# Mutating an antibody Fv against a Pirellulaceae zinc-finger protein

The target is a transcription factor zinc-finger domain-containing protein from Pirellulaceae, possibly just one domain of it.

Target sequence: MIPEHSIDYCPICGGGLCGIRICGIDTNAPHGLVVCDECEAIWLSPSITAPHQYPDSSNAACPICLAPLWGDQSRWATYEDCVVLGWEHAIDPELDHVNES

Starting Fv, numbered sequentially along each chain: VH: EVQLQESGPSLVKPSQTLSLTCSVTGDSIANKYWSWIRKFPGNKLEYMGYIFDEQFIYYHPSLKSRISITRDTSKNQYYLQLNSVTTEDTATYYCASESLDVWGAGTTVTVSS VL: DIVLTQSPATLSVTPGDSVSLSCRASQSVMKALHWYQQKSHESPRLLIKYASTLQSGIPSRFSGSGSGTDFTLSINSVETEDFGMYFCQQSHEEPYTFGGGTKLEIK

Co-folded model of the target and the binder:
Amino acid sequence: MIPEHSIDYCPICGGGLCGIRICGIDTNAPHGLVVCDECEAIWLSPSITAPHQYPDSSNAACPICLAPLWGDQSRWATYEDCVVLGWEHAIDPELDHVNES
Amino acid sequence: EVQLQESGPSLVKPSQTLSLTCSVTGDSIANKYWSWIRKFPGNKLEYMGYIFDEQFIYYHPSLKSRISITRDTSKNQYYLQLNSVTTEDTATYYCASESLDVWGAGTTVTVSS
Amino acid sequence: DIVLTQSPATLSVTPGDSVSLSCRASQSVMKALHWYQQKSHESPRLLIKYASTLQSGIPSRFSGSGSGTDFTLSINSVETEDFGMYFCQQSHEEPYTFGGGTKLEIK
Repeated sequence: MIPEHSIDYCPICGGGLCGIRICGIDTNAPHGLVVCDECEAIWLSPSITAPHQYPDSSNAACPICLAPLWGDQSRWATYEDCVVLGWEHAIDPELDHVNES
Repeated sequence: EVQLQESGPSLVKPSQTLSLTCSVTGDSIANKYWSWIRKFPGNKLEYMGYIFDEQFIYYHPSLKSRISITRDTSKNQYYLQLNSVTTEDTATYYCASESLDVWGAGTTVTVSS
Repeated sequence: DIVLTQSPATLSVTPGDSVSLSCRASQSVMKALHWYQQKSHESPRLLIKYASTLQSGIPSRFSGSGSGTDFTLSINSVETEDFGMYFCQQSHEEPYTFGGGTKLEIK
């Protein structure tokens, strides 16, 4: 449950990774989010100094499509997902991880 | 280099609608947040709201009943509309980029009879 | 709404003095606290993002510290161009709010 590709450490909480997620998997409208893996701040683009929002603690949902944020229609983005999103240039490769769970 | 410039009337009568335009050059407004802020006499700043796109718009709760923020990506502009103004809406209005790191020059709007 | 209280309201100093400006939040904003300078007849200028990150082009005599509710902007050896208004602003939760400002003026 660690982001595979991240922008930076979270500027809000200081400790989390702001990882790229892809949501709407297997739909006709896949889309990207950036999510801090500790404080769960959400950005709609790789600009993590932009306005952010937090998911509802009782019903965490993607702000774009309203599907469950951590559900089976979303994942931590692979590199290929980042290319599809056009966000591959925002990745800090020093923060890359491989998830095997 | 990103630049923002506000335009619109400098004088509006009470009960009318204040309409302002922010023209953005040096970057596309698509897929980024764009803000409106105002500064009242006496140096009090108020964050009025932002637009990311037609789905993601934020308005300050005290303004929500009379504010509208819209955009036109083909003109690279975004807009503020404030209905039913009173003299308490007299302020300098700024547009600003998504991290509030680039601001327009500001436009002073006086609401007076 | 998160209230940001800045103190002092006015700070009178001689160029070369070192100063600290305070911003206190009514509840935690974590590190989502930003500092701006505004001189007469100018737009606000971002100095510090996220409590302590100095922005490009801002002199290194400016620094920020704090987390949670208590934040400080420090100016080491004030220069004549530093006089003006200083505001803090939080972006942790909506509505985003500004402090009332500190006026830095020549003694």

All structures and binding effects described here are computed, not measured.

## Heavy Y33F

Heavy Y33F is expected to enhance affinity, and this mutant becomes the incumbent. In CDR-H1, Tyr33 rests against the target's Ala50 and Pro51. Phe33 keeps those contacts and also reaches target Leu44. The hydroxyl has no hydrogen bond to the target to lose, so a plain ring probably suits these nonpolar neighbours better.

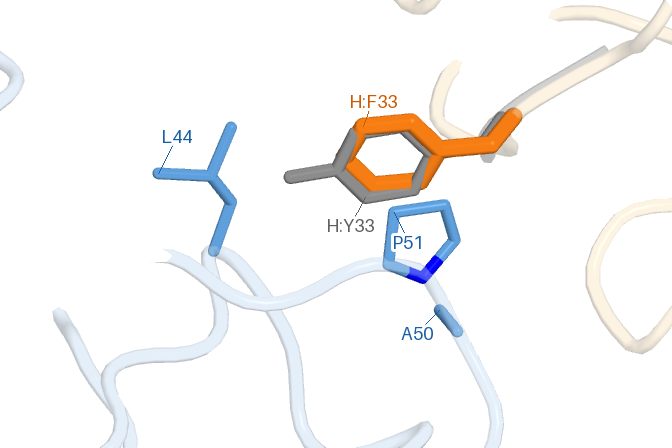
Heavy Y33F, with the old side chain in gray, the new one in orange, and target Leu44, Ala50 and Pro51 in blue. Here and below, any dashes link polar atoms that lie close in one sampled model; the discussion ignores those that don't recur across predictions.

## Heavy D53N and light Q55D

Combining heavy D53N with light Q55D gives a better predicted binder, and both mutations carry forward. One removes a negative charge from CDR-H2, while the other adds one to CDR-L2. Neither position touches the target consistently, before or after, so the contacts don't explain the gain, and neither mutation can take the credit alone.

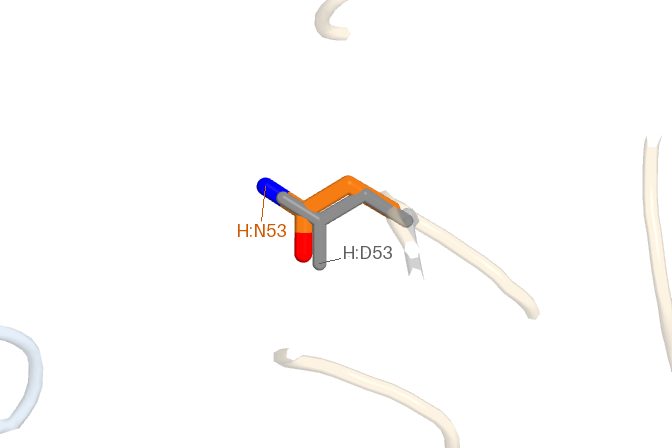
Heavy D53N, with no target residue near enough to be drawn.

## Heavy F56V and light K31V

The mutant carrying heavy F56V and light K31V is a far poorer predicted binder, and the incumbent stays. Heavy Phe56 normally covers the target's Leu44, Pro63 and Ile64. Light Lys31 lies against target Gly14 and forms a backbone-to-backbone hydrogen bond with Ile12. The mutant cannot be placed reliably on the target. Valine may be too short to replace the ring, or its branching may disturb CDR-L1.

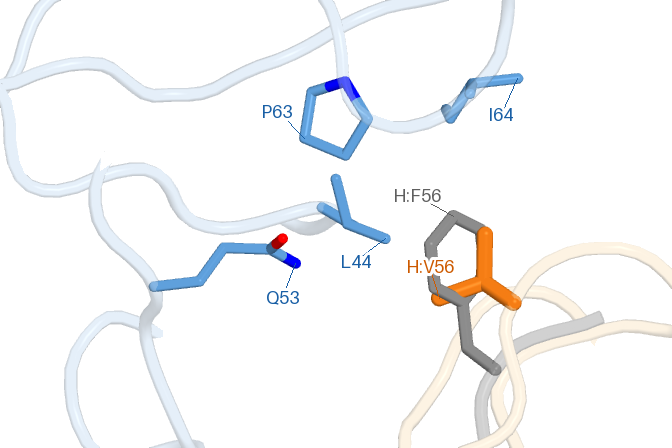
Heavy F56V beside target Leu44, Gln53, Pro63 and Ile64.

## Heavy F52I

Heavy F52I is expected to reduce affinity sharply and is dropped. Phe52, in CDR-H2, presses against the target's Leu44, whereas the isoleucine mutant has no dependable modelled complex. Both side chains are hydrophobic, which suggests that the size or flatness of the ring matters here.

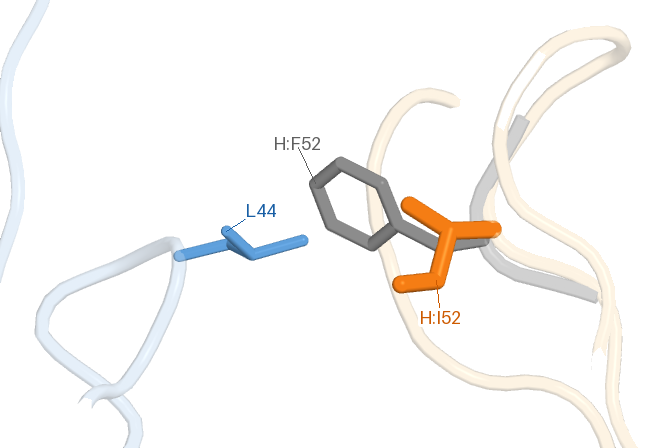
Heavy F52I near target Leu44, with the mutant laid onto the earlier design's pose.

## Light M30Y

With light M30Y, the Fv is a poorer predicted binder, so methionine stays. Met30 in CDR-L1 touches both Ile12 and Cys13 of the target, but Tyr30 holds on to Ile12 alone. A flexible chain can probably follow this loop more closely than a rigid ring.

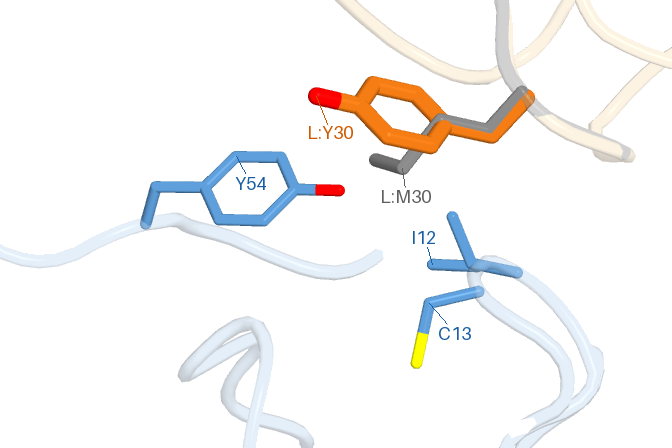
Light M30Y beside target Ile12, Cys13 and Tyr54.

## Heavy Y50T

Heavy Y50T makes a much poorer predicted binder and is discarded. Tyr50 of CDR-H2 sits against the target's Pro51, and with threonine the binding geometry becomes uncertain. Aromatic rings are good partners for proline, and a small polar side chain likely leaves that surface uncovered.

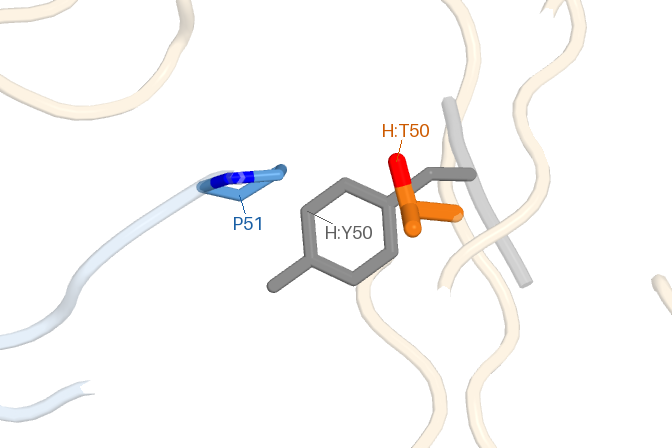
Heavy Y50T next to target Pro51.

## Heavy S99D

Heavy S99D is expected to leave affinity about the same, and the incumbent keeps its serine. In CDR-H3, Ser99 nestles against the target's Thr49 and hydrogen-bonds to both its backbone and its side chain. Asp99 still touches Thr49 but makes neither bond. Either those bonds contribute little, or something not evident in the contacts offsets their loss.

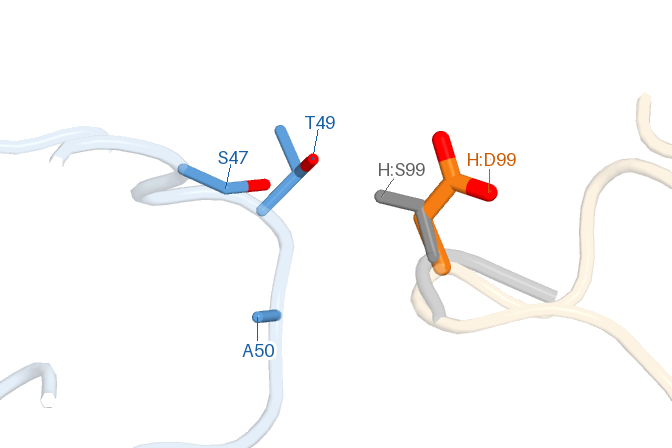
Heavy S99D with target Ser47, Thr49 and Ala50.

## Light H92F

Light H92F is expected to enhance affinity, making this mutant the new incumbent. His92 in CDR-L3 hydrogen-bonds through its backbone to the target's His52, and both touches and hydrogen-bonds to target Tyr54. Phe92 uses its backbone to bond to both residues, while its ring gains a contact with target Ile12.

Elsewhere, light Tyr50 loses a hydrogen bond to the backbone of target Ile48. The likely lesson is that when the main chain can handle the polar work, a hydrophobic side chain is free to cover a nearby isoleucine.

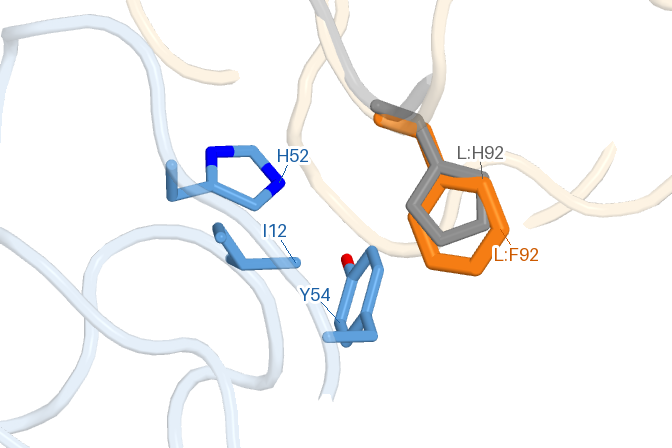
Light H92F among target Ile12, His52 and Tyr54.

## Light Y50S

The light Y50S mutant is a poorer predicted binder and is set aside. Tyr50 in CDR-L2 spans the target's Pro11 and Thr49, while Ser50 reaches only Pro11. Heavy Ser99 also loses its hydrogen bond to the Thr49 backbone. The ring appears to bridge separate target loops, a job for which serine is too small.

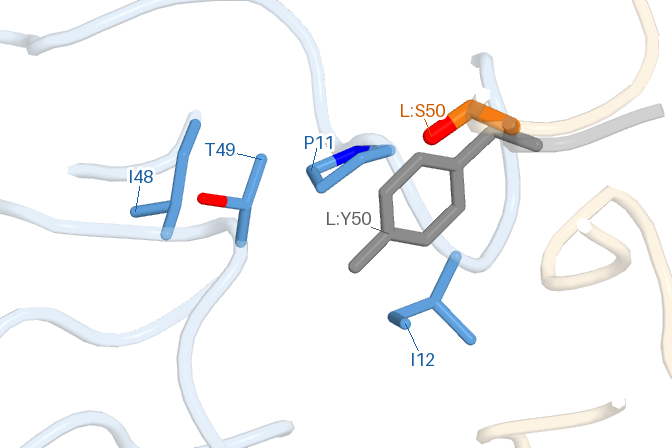
Light Y50S with target Pro11, Ile12, Ile48 and Thr49.

## Heavy Q55S and light Y96K

Together, heavy Q55S and light Y96K are expected to reduce affinity, and neither is kept. Heavy Gln55 hydrogen-bonds to the backbone of target Ile64, but serine makes no lasting contact. Light Tyr96 leans on target Pro51, which lysine only grazes. Heavy Ser99 loses its hydrogen bonds to target Thr49 as well. Shorter reach or a charge beside proline could each be responsible.

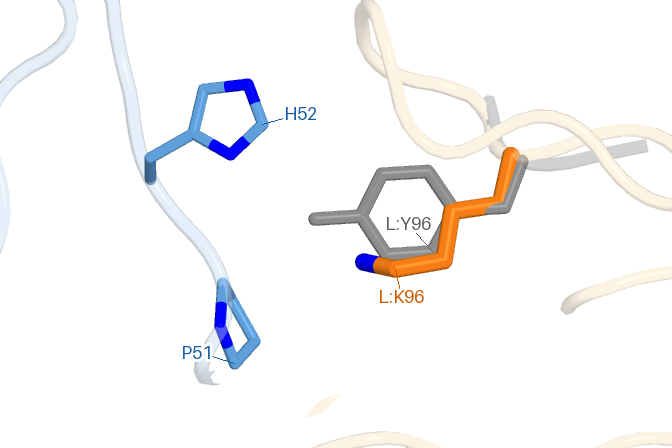
Light Y96K near target Pro51 and His52.

## Light Y50L and light F92M

Pairing light Y50L with light F92M yields a far poorer predicted binder, leaving the incumbent in place. Leu50 retains the tyrosine's contacts with target Pro11 and Thr49 and adds Ile48. Met92 keeps its contact with target Ile12 and its backbone bond to His52, but loses the bond to Tyr54.

The effects spread across the interface. Heavy Phe33 leaves target Ala50, heavy Phe56 leaves Leu44, and heavy Gln55 loses its bond to Ile64. New hydrogen bonds link heavy Glu98, heavy Ser99 and light Lys31 to target Ser45, Ser47 and Pro11, respectively. Removing both rings seems to shift the Fv into a less favorable fit that the new bonds do not rescue.

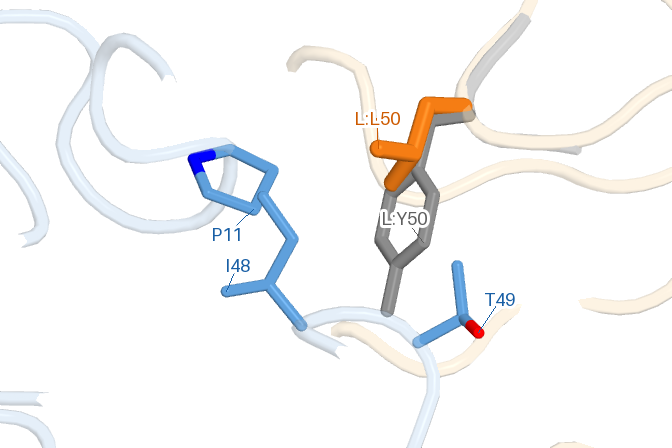
Light Y50L with target Pro11, Ile48 and Thr49, the old binder laid onto the new pose.

## Heavy F33L and light F92W

Heavy F33L plus light F92W is expected to reduce affinity greatly, so both phenylalanines remain. The incumbent's heavy Phe33 meets target Leu44, Ala50 and Pro51, while light Phe92 meets Ile12 and bonds through its backbone to His52 and Tyr54. The mutant has no trustworthy pose to compare. Leucine might underfill its site, or tryptophan might crowd its own.

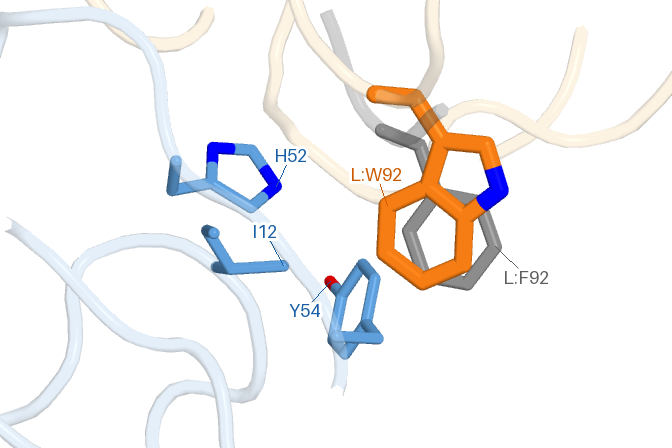
Light F92W beside target Ile12, His52 and Tyr54.

## Light V29I

Light V29I is neither a better nor a poorer predicted binder to any clear degree, and it is not adopted. This CDR-L1 position makes no stable target contact with either side chain, which fits the neutral result. Nearby, light Lys31 slips off target Gly14 at no apparent cost.

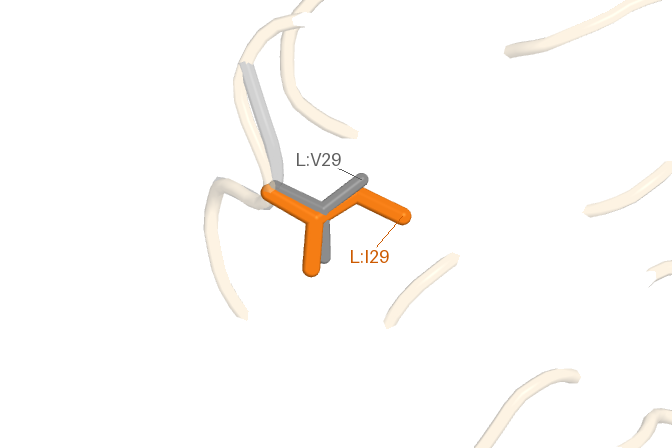
Light V29I, with no target residue close enough to show.

## Heavy S99Y and light A32V

Introducing heavy S99Y and light A32V produces a much poorer predicted binder, and the incumbent stands. Heavy Ser99 fits closely against target Thr49, and light Ala32 just brushes target Ile12. With both enlarged, no convincing bound arrangement emerges. Crowding is plausible, since aspartate is tolerated at heavy 99 and tyrosine is much bulkier, but the valine could also be the cause.

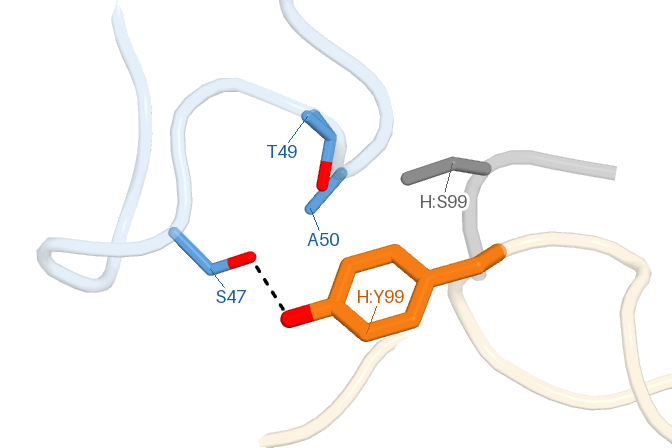
Heavy S99Y near target Ser47, Thr49 and Ala50.

## Light E94Q

Light E94Q is expected to enhance affinity and joins the incumbent. Glu94 in CDR-L3 only skims the target's His52, and Gln94 has no persistent contact. Light Lys31 also loses touch with target Gly14, and light Tyr96 with Pro51, so the contacts don't account for the improvement. The target is rich in acidic residues, and removing a negative charge may ease repulsion.

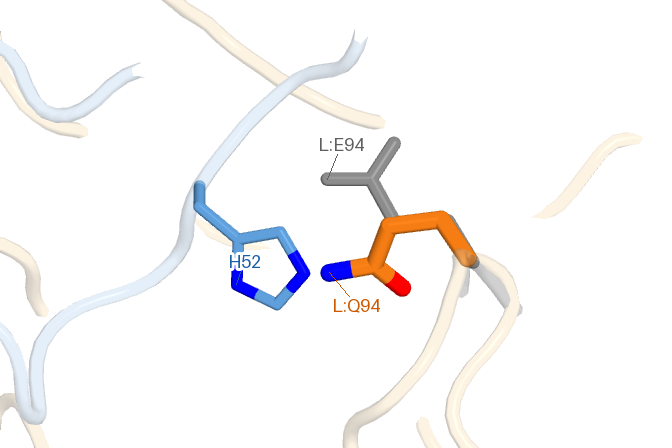
Light E94Q next to target His52.

## Light Y50I

Light Y50I gives a poorer predicted binder, so tyrosine is retained. Like serine, Ile50 keeps the contact with target Pro11 and loses Thr49. Leucine reaches both, yet fares badly alongside F92M. Taken together, these mutants suggest that the tyrosine's shape matters beyond simple hydrophobicity.

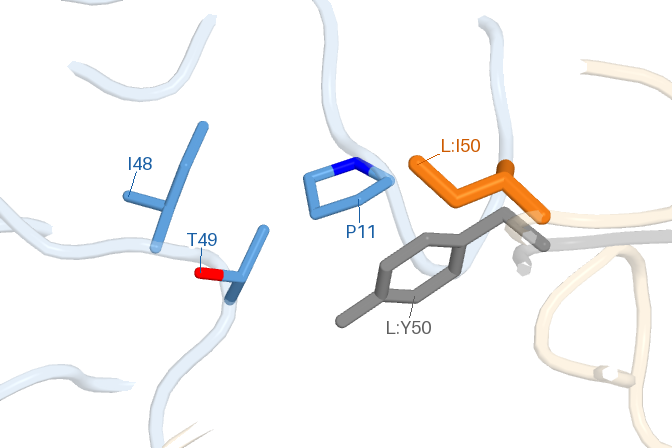
Light Y50I with target Pro11, Ile48 and Thr49.

## The final design

The best design carries heavy Y33F and D53N with light Q55D, H92F and E94Q. It is a far better predicted binder than the starting Fv, and its interface is modelled with confidence.

Final Fv: VH: EVQLQESGPSLVKPSQTLSLTCSVTGDSIANKFWSWIRKFPGNKLEYMGYIFNEQFIYYHPSLKSRISITRDTSKNQYYLQLNSVTTEDTATYYCASESLDVWGAGTTVTVSS VL: DIVLTQSPATLSVTPGDSVSLSCRASQSVMKALHWYQQKSHESPRLLIKYASTLDSGIPSRFSGSGSGTDFTLSINSVETEDFGMYFCQQSFEQPYTFGGGTKLEIK

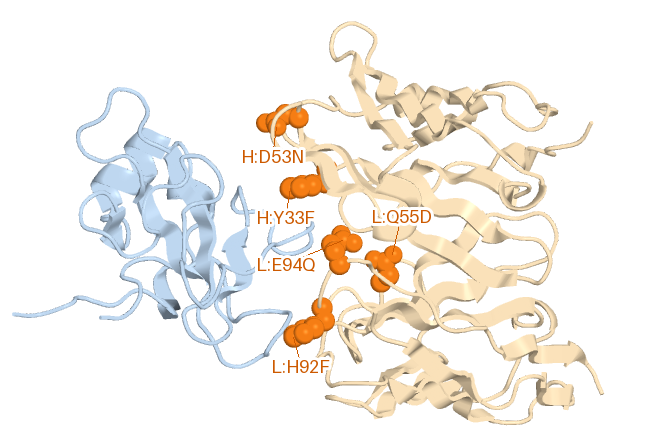
The final complex, with the target in pale blue, the binder in pale orange and the mutated side chains as orange spheres.

## What this target wants from a binder

The predictions favor aromatic rings over the target's nonpolar loop residues. On the heavy chain, Phe33, Phe52 and Phe56 gather around target Leu44, with Phe56 extending to Pro63 and Ile64, while Phe33 and Tyr50 cover Pro51. On the light chain, Tyr50 bridges target Pro11 and Thr49, Phe92 lies against Ile12 and Tyr54, and flexible Met30 follows Ile12 and Cys13.

Polar contacts complete the modelled site. The light chain's backbone bonds to target Ile12 from Lys31, and to His52 and Tyr54 from Phe92. Heavy Glu98 bonds to target Ser47 and heavy Ser99 to Thr49, although aspartate does about as well at position 99. At the edge, neutral glutamine is favored over glutamate at light 94.

The predictions argue against trading interface rings for smaller or aliphatic side chains, most clearly at heavy 50, heavy 52 and light 50, and against tyrosine at light 30. Extra bulk at heavy 99, light 32 or light 92 also looks risky, though that evidence comes only from paired mutations.